Side-chain swaps in a minibinder against an SCP2 domain-containing protein

The target was an SCP2 domain-containing protein from Rhodobacterales, possibly a single domain of it, with this sequence: MSDHDQTIPRLPSLMGRAMRPLPLAPLSVTLSMLARRIATRHPGLFARLGHYRECRFLLDPTDLPFLLLLDLRAGGVKVSAHRRPPMAEARIAGPIAAFLGMMHGAYDGDALFFSRDLVVEGDTSAVVALRNAIDDAELDLAAELAEMAGPLKPFVQQAVSLAEKGSGVVLHRVDTLAGDWT

The starting binder had 94 residues: ELKLNKLGYFLLSFVLLFRALVIVFDDDDEEIKFKEYYYDDDDDEEEYDYELYIKKGDIEFYAYYYVKVDDDDDDFDFYFNFYFYENGVLIVLQ

The site was largely hydrophobic. A proline-rich stretch of the target, including P21, L22, P23 and P26, lay between helical surfaces around M15 and M33, and another patch ran from L145 to A159. The target's R17, R20, R36, K78 and R83 offered positive charges nearby. The binder laid its first helix across the hydrophobic surface, while its strands and loops added aromatic contacts and salt bridges.

Every structure and every effect on binding described here came from computation, with no experiment behind it. In each trial, a script made one or two swaps in the working design, meaning the best binder found so far. Swaps always name binder residues.

Trial 1, L21M, ranked far lower than the starting design. The binder's L21 had reached from the helix to the target's A18, P21 and L22, and with methionine there the binder could not be placed reliably. Both side chains are hydrophobic, so the result suggested that shape mattered: branched leucine may have fitted where the longer, more flexible methionine did not.

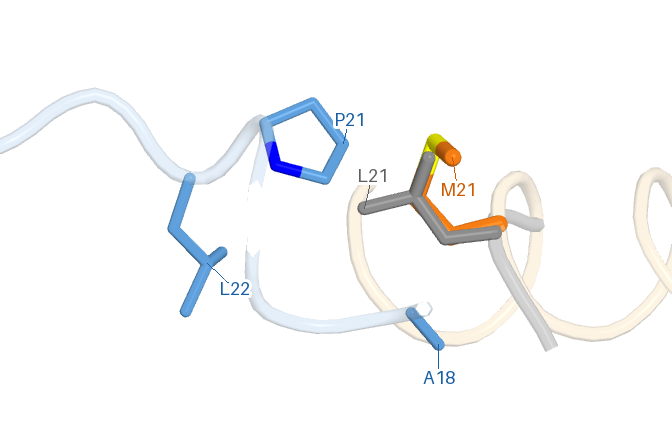
L21M beside target A18, P21 and L22, with the old side chain gray, the new one orange and the target's residues blue. In every panel, a dashed line is a polar contact in that particular model; only those that persist from model to model count as bonds in the text.

Trial 2 combined L4R with Y48F and was predicted to destabilize the complex. In the binder's helix, L4 had rested against target M148, which arginine only grazed. On the second strand, phenylalanine kept the ring contacts with target P23, A25 and P26 but, lacking a hydroxyl, lost the hydrogen bond to the backbone of target L24. Either loss could have outweighed the gains elsewhere, which included a salt bridge from binder D27 to target R17.

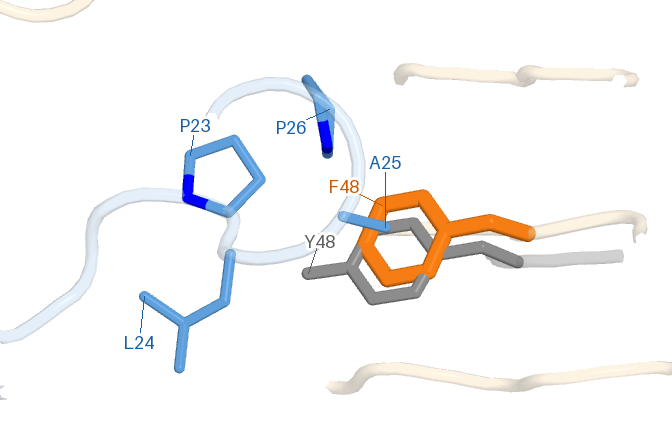
Y48F with the target's P23, L24, A25 and P26.

Trial 3, G8S with L12M, ranked lower. Both positions lay in the binder's helix, where G8 had skimmed target M148, A149 and L152, and L12 had leaned on target L152 and F155. The variant gave no dependable model of the complex. Crowding by serine and a poorer fit by methionine were both plausible.

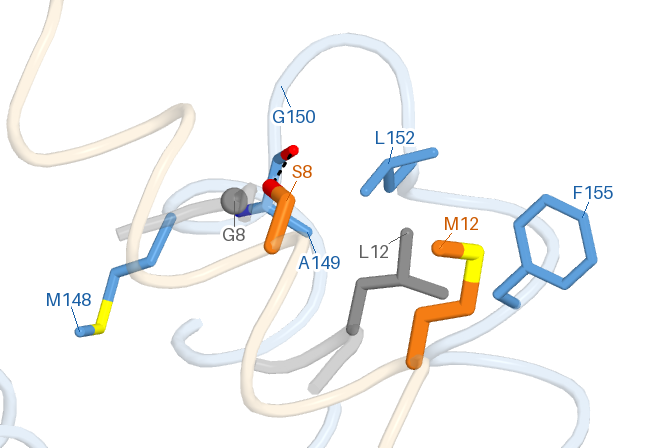
G8S and L12M near target M148, A149, G150, L152 and F155.

In trial 4, L11A and E36D were predicted to destabilize the complex greatly. Binder L11 had nestled against target L145 and V156, while E36, on the binder's first strand, had formed a salt bridge with target R83. Alanine offers less hydrophobic surface, and aspartate keeps the charge but has a shorter reach. Either shortening might explain why no clear binding arrangement emerged.

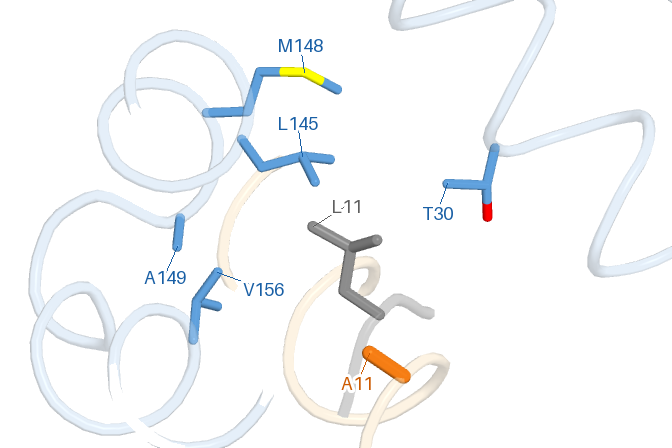
L11A among target T30, L145, M148, A149 and V156.

Trial 5 made the single swap D26L and ranked lower. At this end of the binder's helix, aspartate had only brushed target L14, and leucine did no more. Elsewhere, binder L4 lost contact with target M148, and binder Y48 with target P23. The added hydrophobic surface apparently found little to cover, though the local contacts did not explain those distant losses.

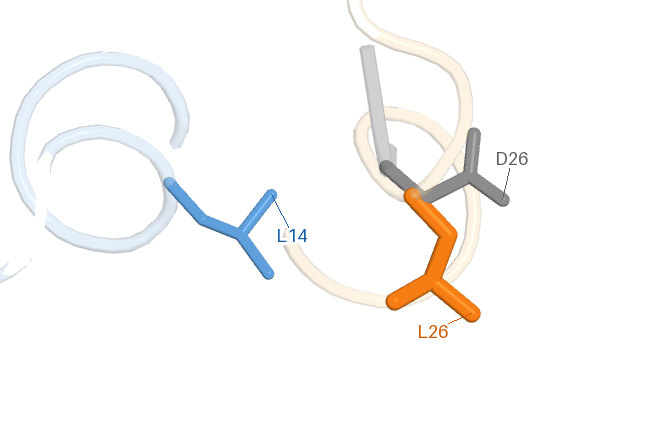
D26L next to the target's L14.

With F10A, trial 6 ranked far lower. The ring of binder F10 had extended from the helix over target P26 and V29. Cutting it back to a methyl group left the binder's position uncertain, probably because alanine was too small to cover this nonpolar surface.

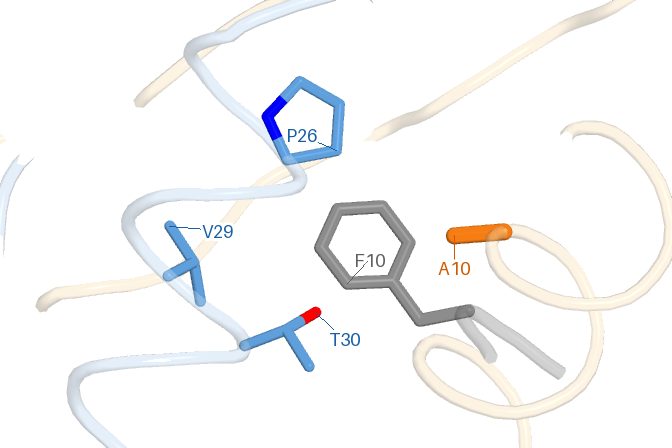
F10A facing target P26, V29 and T30.

Trial 7, E36Q, was predicted to destabilize the complex severely. Glutamine is close to glutamate in size but is neutral, so it could not preserve the salt bridge to target R83, and no trustworthy placement was found. Because this swap came alone, it pointed to the negative charge at binder position 36 as an important part of the interface.

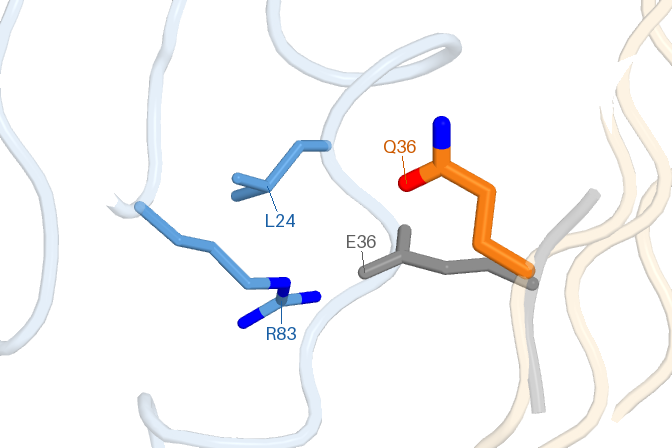
E36Q, laid onto the earlier design's pose, with target L24 and R83.

Trial 8 paired F14V with F18D and ranked far lower. In the middle of the binder's helix, F14 had covered target P23, P26 and L27, and F18 had met target M15 and M19. The variant had no well-defined complex. Valine removed bulk and aspartate brought a charge to a nonpolar patch, where shedding water is costly. Both were plausible causes, but their shares could not be separated.

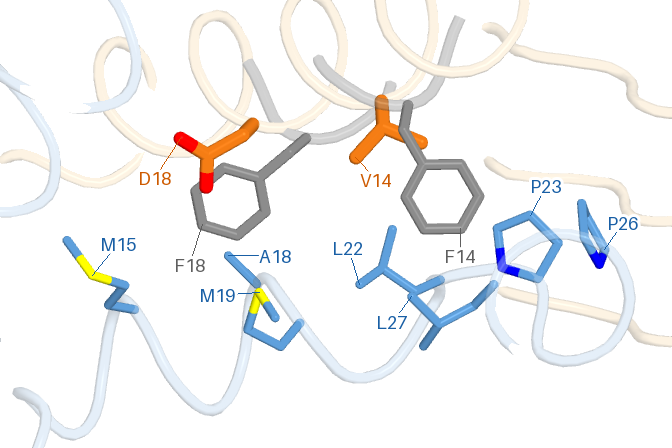
F14V and F18D with target M15, M19, P23, P26, L27 and their neighbors.

In trial 9, L11M and D26F together ranked far below the working design. Binder L11 had engaged target L145 and V156, whereas binder D26 had scarcely reached target L14. The new contacts could not be read with confidence. Methionine may have fitted the leucine's space poorly, or the ring at the helix end may have been unsuitable.

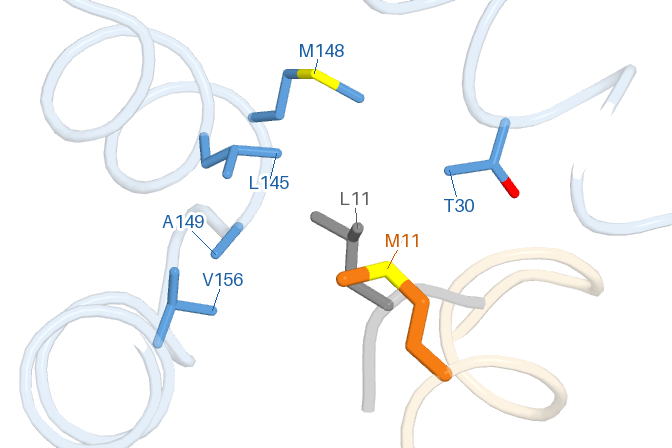
L11M surrounded by target T30, L145, M148, A149 and V156.

Trial 10, R19Q with Y50S, was predicted to destabilize the complex greatly. R19 in the binder's helix had no lasting contact with the target. Y50, on the binder's second strand, had lain against target P21, L22 and P23 and hydrogen-bonded to the P21 backbone. Serine keeps a hydroxyl but lacks the ring and its reach, making it the likelier reason that no convincing pose remained, although R19Q could have contributed.

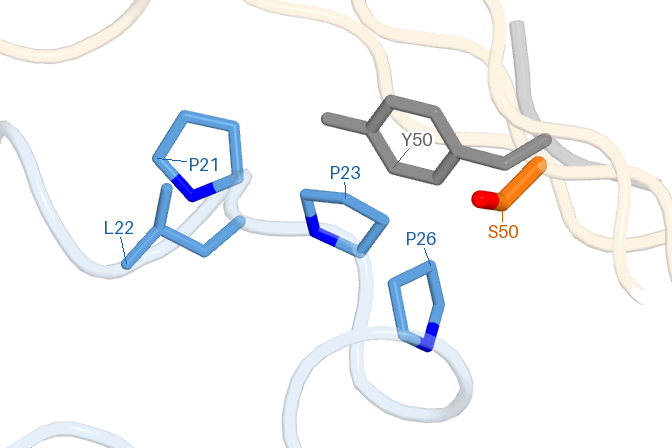
Y50S, superimposed on the earlier design's pose, with target P21, L22, P23 and P26.

Trial 11 introduced G8M alone and ranked far lower. Even without a side chain, binder G8 had been just within reach of target M148, A149 and L152. The methionine variant could not be positioned reliably, which suggested that the helix passed too close to the target here to admit a long side chain.

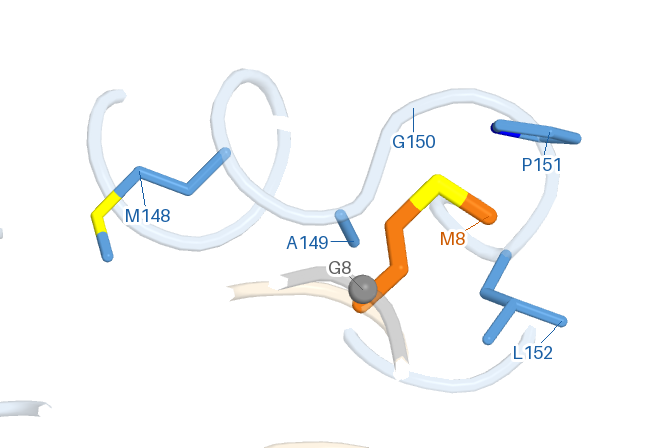
G8M, overlaid on the earlier design's pose, against target residues M148 through L152.

Trial 12, Q94N, ranked higher. Neither amide made steady contact with the target from the binder's C-terminal position. Binder F25 gained a contact with target L14, but nothing at the swapped residue explained that change or the better rank. This variant replaced the starting binder as the working design.

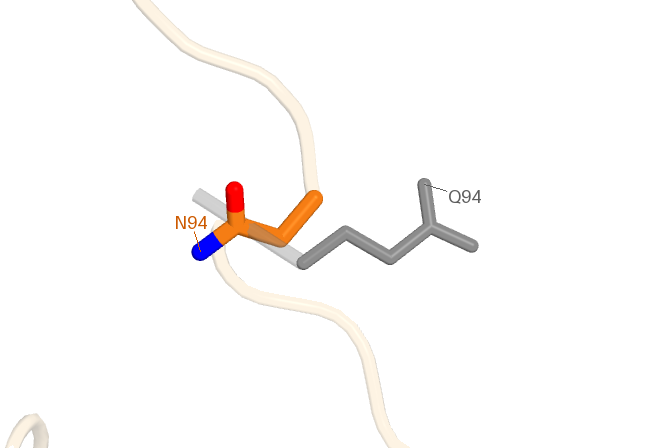
Q94N, with no target residue close enough to be drawn.

Trial 13 added F25L and Y50W and was predicted to stabilize the complex. In the helix, leucine kept the contacts with target L14, R17 and A18. Tryptophan still covered target P21, L22 and P23 and still hydrogen-bonded to the P21 backbone, consistent with its offering both a ring and a donor, as tyrosine does. Target R20 also gained a salt bridge with binder E31 and a hydrogen bond with the backbone of binder I32. Neither swap could be credited alone, and both joined Q94N in the working design.

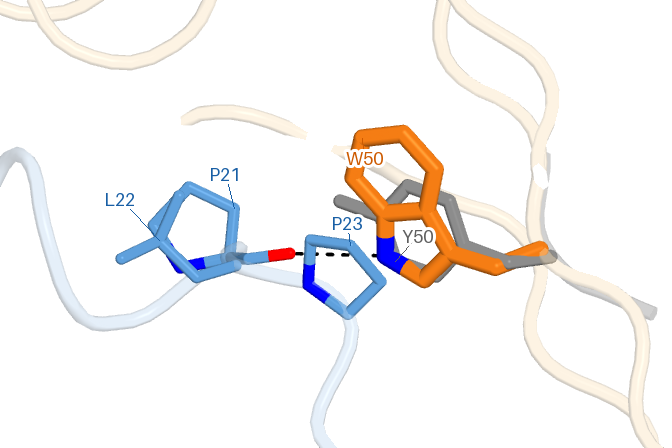
Y50W against the target's P21, L22 and P23.

Trial 14, F14T with Y48I, ranked far lower than that new working design. Binder F14 had been touching target L22, P23, P26 and L27, and binder Y48 had covered target P23, A25 and P26 while bonding to the L24 backbone. With smaller, branched residues in both places, the pose was unresolved. Aromatic faces often sit well against prolines, and losing that fit was a reasonable explanation.

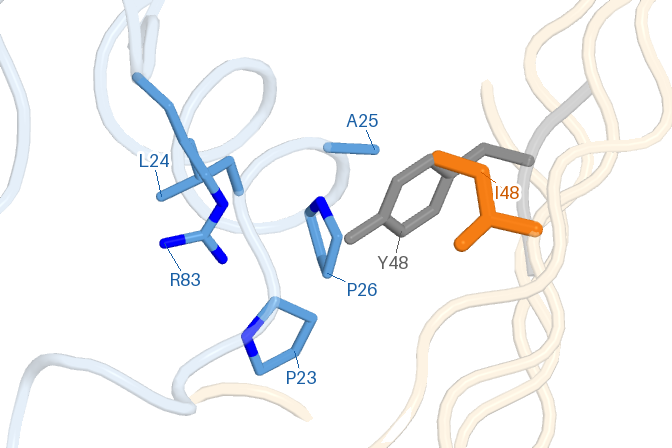
Y48I alongside target P23, L24, A25, P26 and R83.

In trial 15, V22F and D29V were predicted to destabilize the complex. At helix position 22, phenylalanine met target M15 where valine had met L14. In the following binder loop, V29 lost aspartate's light contact with target R17. Binder D27 gained a salt bridge to that arginine, but binder L25 parted from it, and the links to target R20 disappeared. The pair seemed to have rearranged this edge of the interface at a net cost.

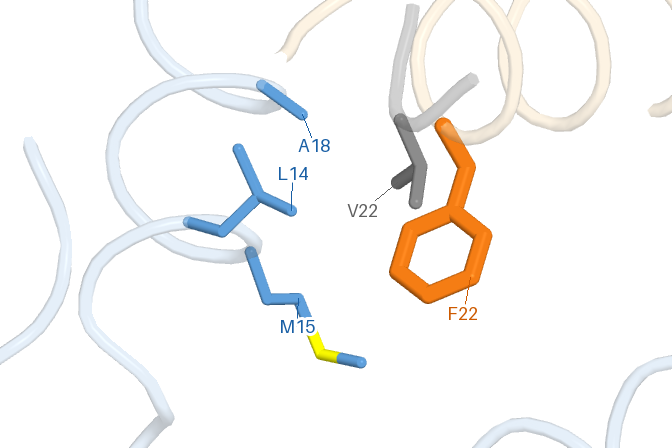
V22F near target L14, M15 and A18.

Trial 16 brought together F34W and Y48V and ranked far lower. In a binder loop, tryptophan kept the contact with target P21 but lost the one with R83. On the strand, valine reached only target A25, giving up P23, P26 and the hydrogen bond to L24. The links to target R20 were lost as well. Uncovering the prolines probably mattered, though the bulkier loop residue may have shared the blame.

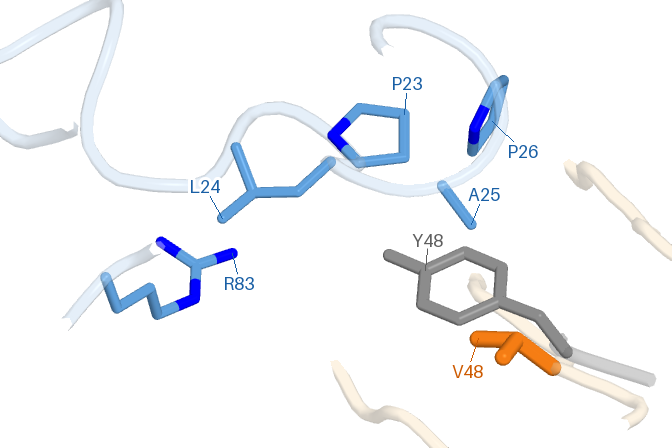
Y48V with target P23, L24, A25, P26 and R83.

Trial 17, F34T with W50Y, was predicted to destabilize the complex severely. Binder F34 had contacted target P21 and R83, and binder W50 had covered target P21 through P23. The variant yielded no credible placement. Since tyrosine at position 50 had supported a well-defined complex earlier, suspicion fell more on the loss of the F34 ring, but the trial did not isolate it.

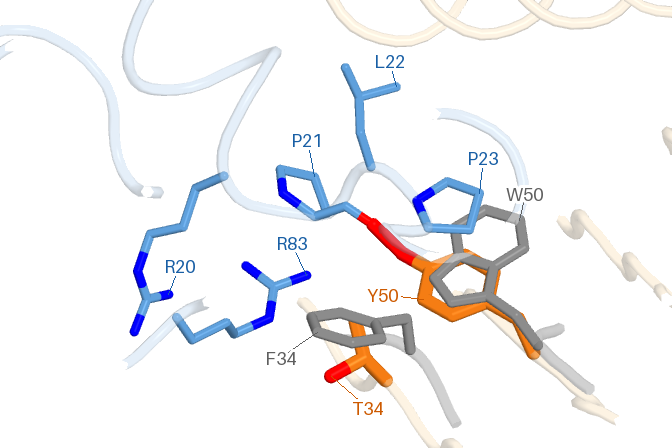
W50Y and F34T around target R20, P21, L22, P23 and R83.

Trial 18, F10L with K68Y, ranked higher. In the working design, binder F10 had rested on target P26, whereas leucine lay against target V29 and T30. Unlike alanine, it apparently retained enough bulk for this surface. Position 68, on the binder's third strand, had no steady target contact before or after, and binder D73 lost its contacts with target R36 and K78. The contacts did not settle which swap supplied the gain, and both were kept.

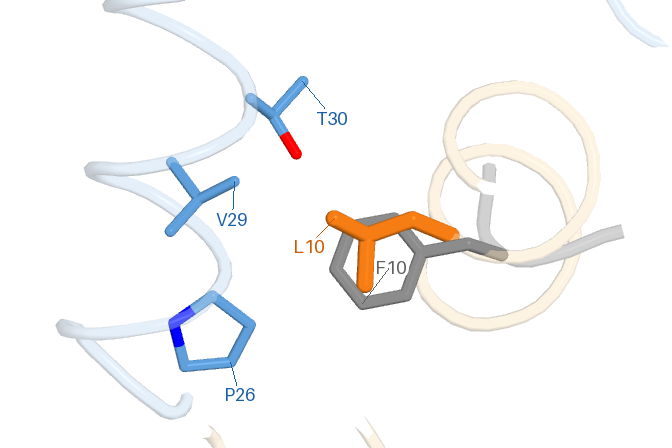
F10L beside target P26, V29 and T30.

The best design overall carried F10L, F25L, Y50W, K68Y and Q94N. It ranked far higher than the start, had a confidently predicted interface, and read as follows: ELKLNKLGYLLLSFVLLFRALVIVLDDDDEEIKFKEYYYDDDDDEEEYDWELYIKKGDIEFYAYYYVYVDDDDDDFDFYFNFYFYENGVLIVLN

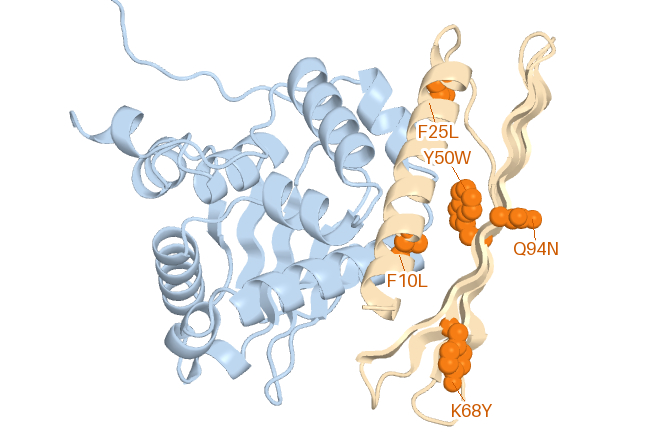
The whole final complex, with the target pale blue, the binder pale orange and the side chains that differ from the start as orange spheres.

Taken together, the predictions favored a binder helix with a closely fitted hydrophobic face. That meant leucine over methionine at position 21, glycine at the tight position 8, and a substantial nonpolar residue such as leucine at position 10. Keeping binder L11, L12, F14 and F18 was also favored, although that evidence came from paired swaps, and leucine sufficed at position 25.

Around the target's prolines, the predictions favored aromatic binder residues: phenylalanine at 34, tyrosine at 48 and tryptophan or tyrosine at 50, with positions 48 and 50 also hydrogen-bonding to the target backbone. At the charged rim, they favored binder E36 opposite target R83. The final model also paired binder D29 with target R17 and binder D74 with target R36, though neither bridge was tested alone. The changes to avoid, by these predictions, were cutting the main hydrophobic contacts down to small or polar residues, neutralizing binder position 36, crowding position 8, and adding hydrophobic bulk at position 26, where there appeared to be little target surface to cover.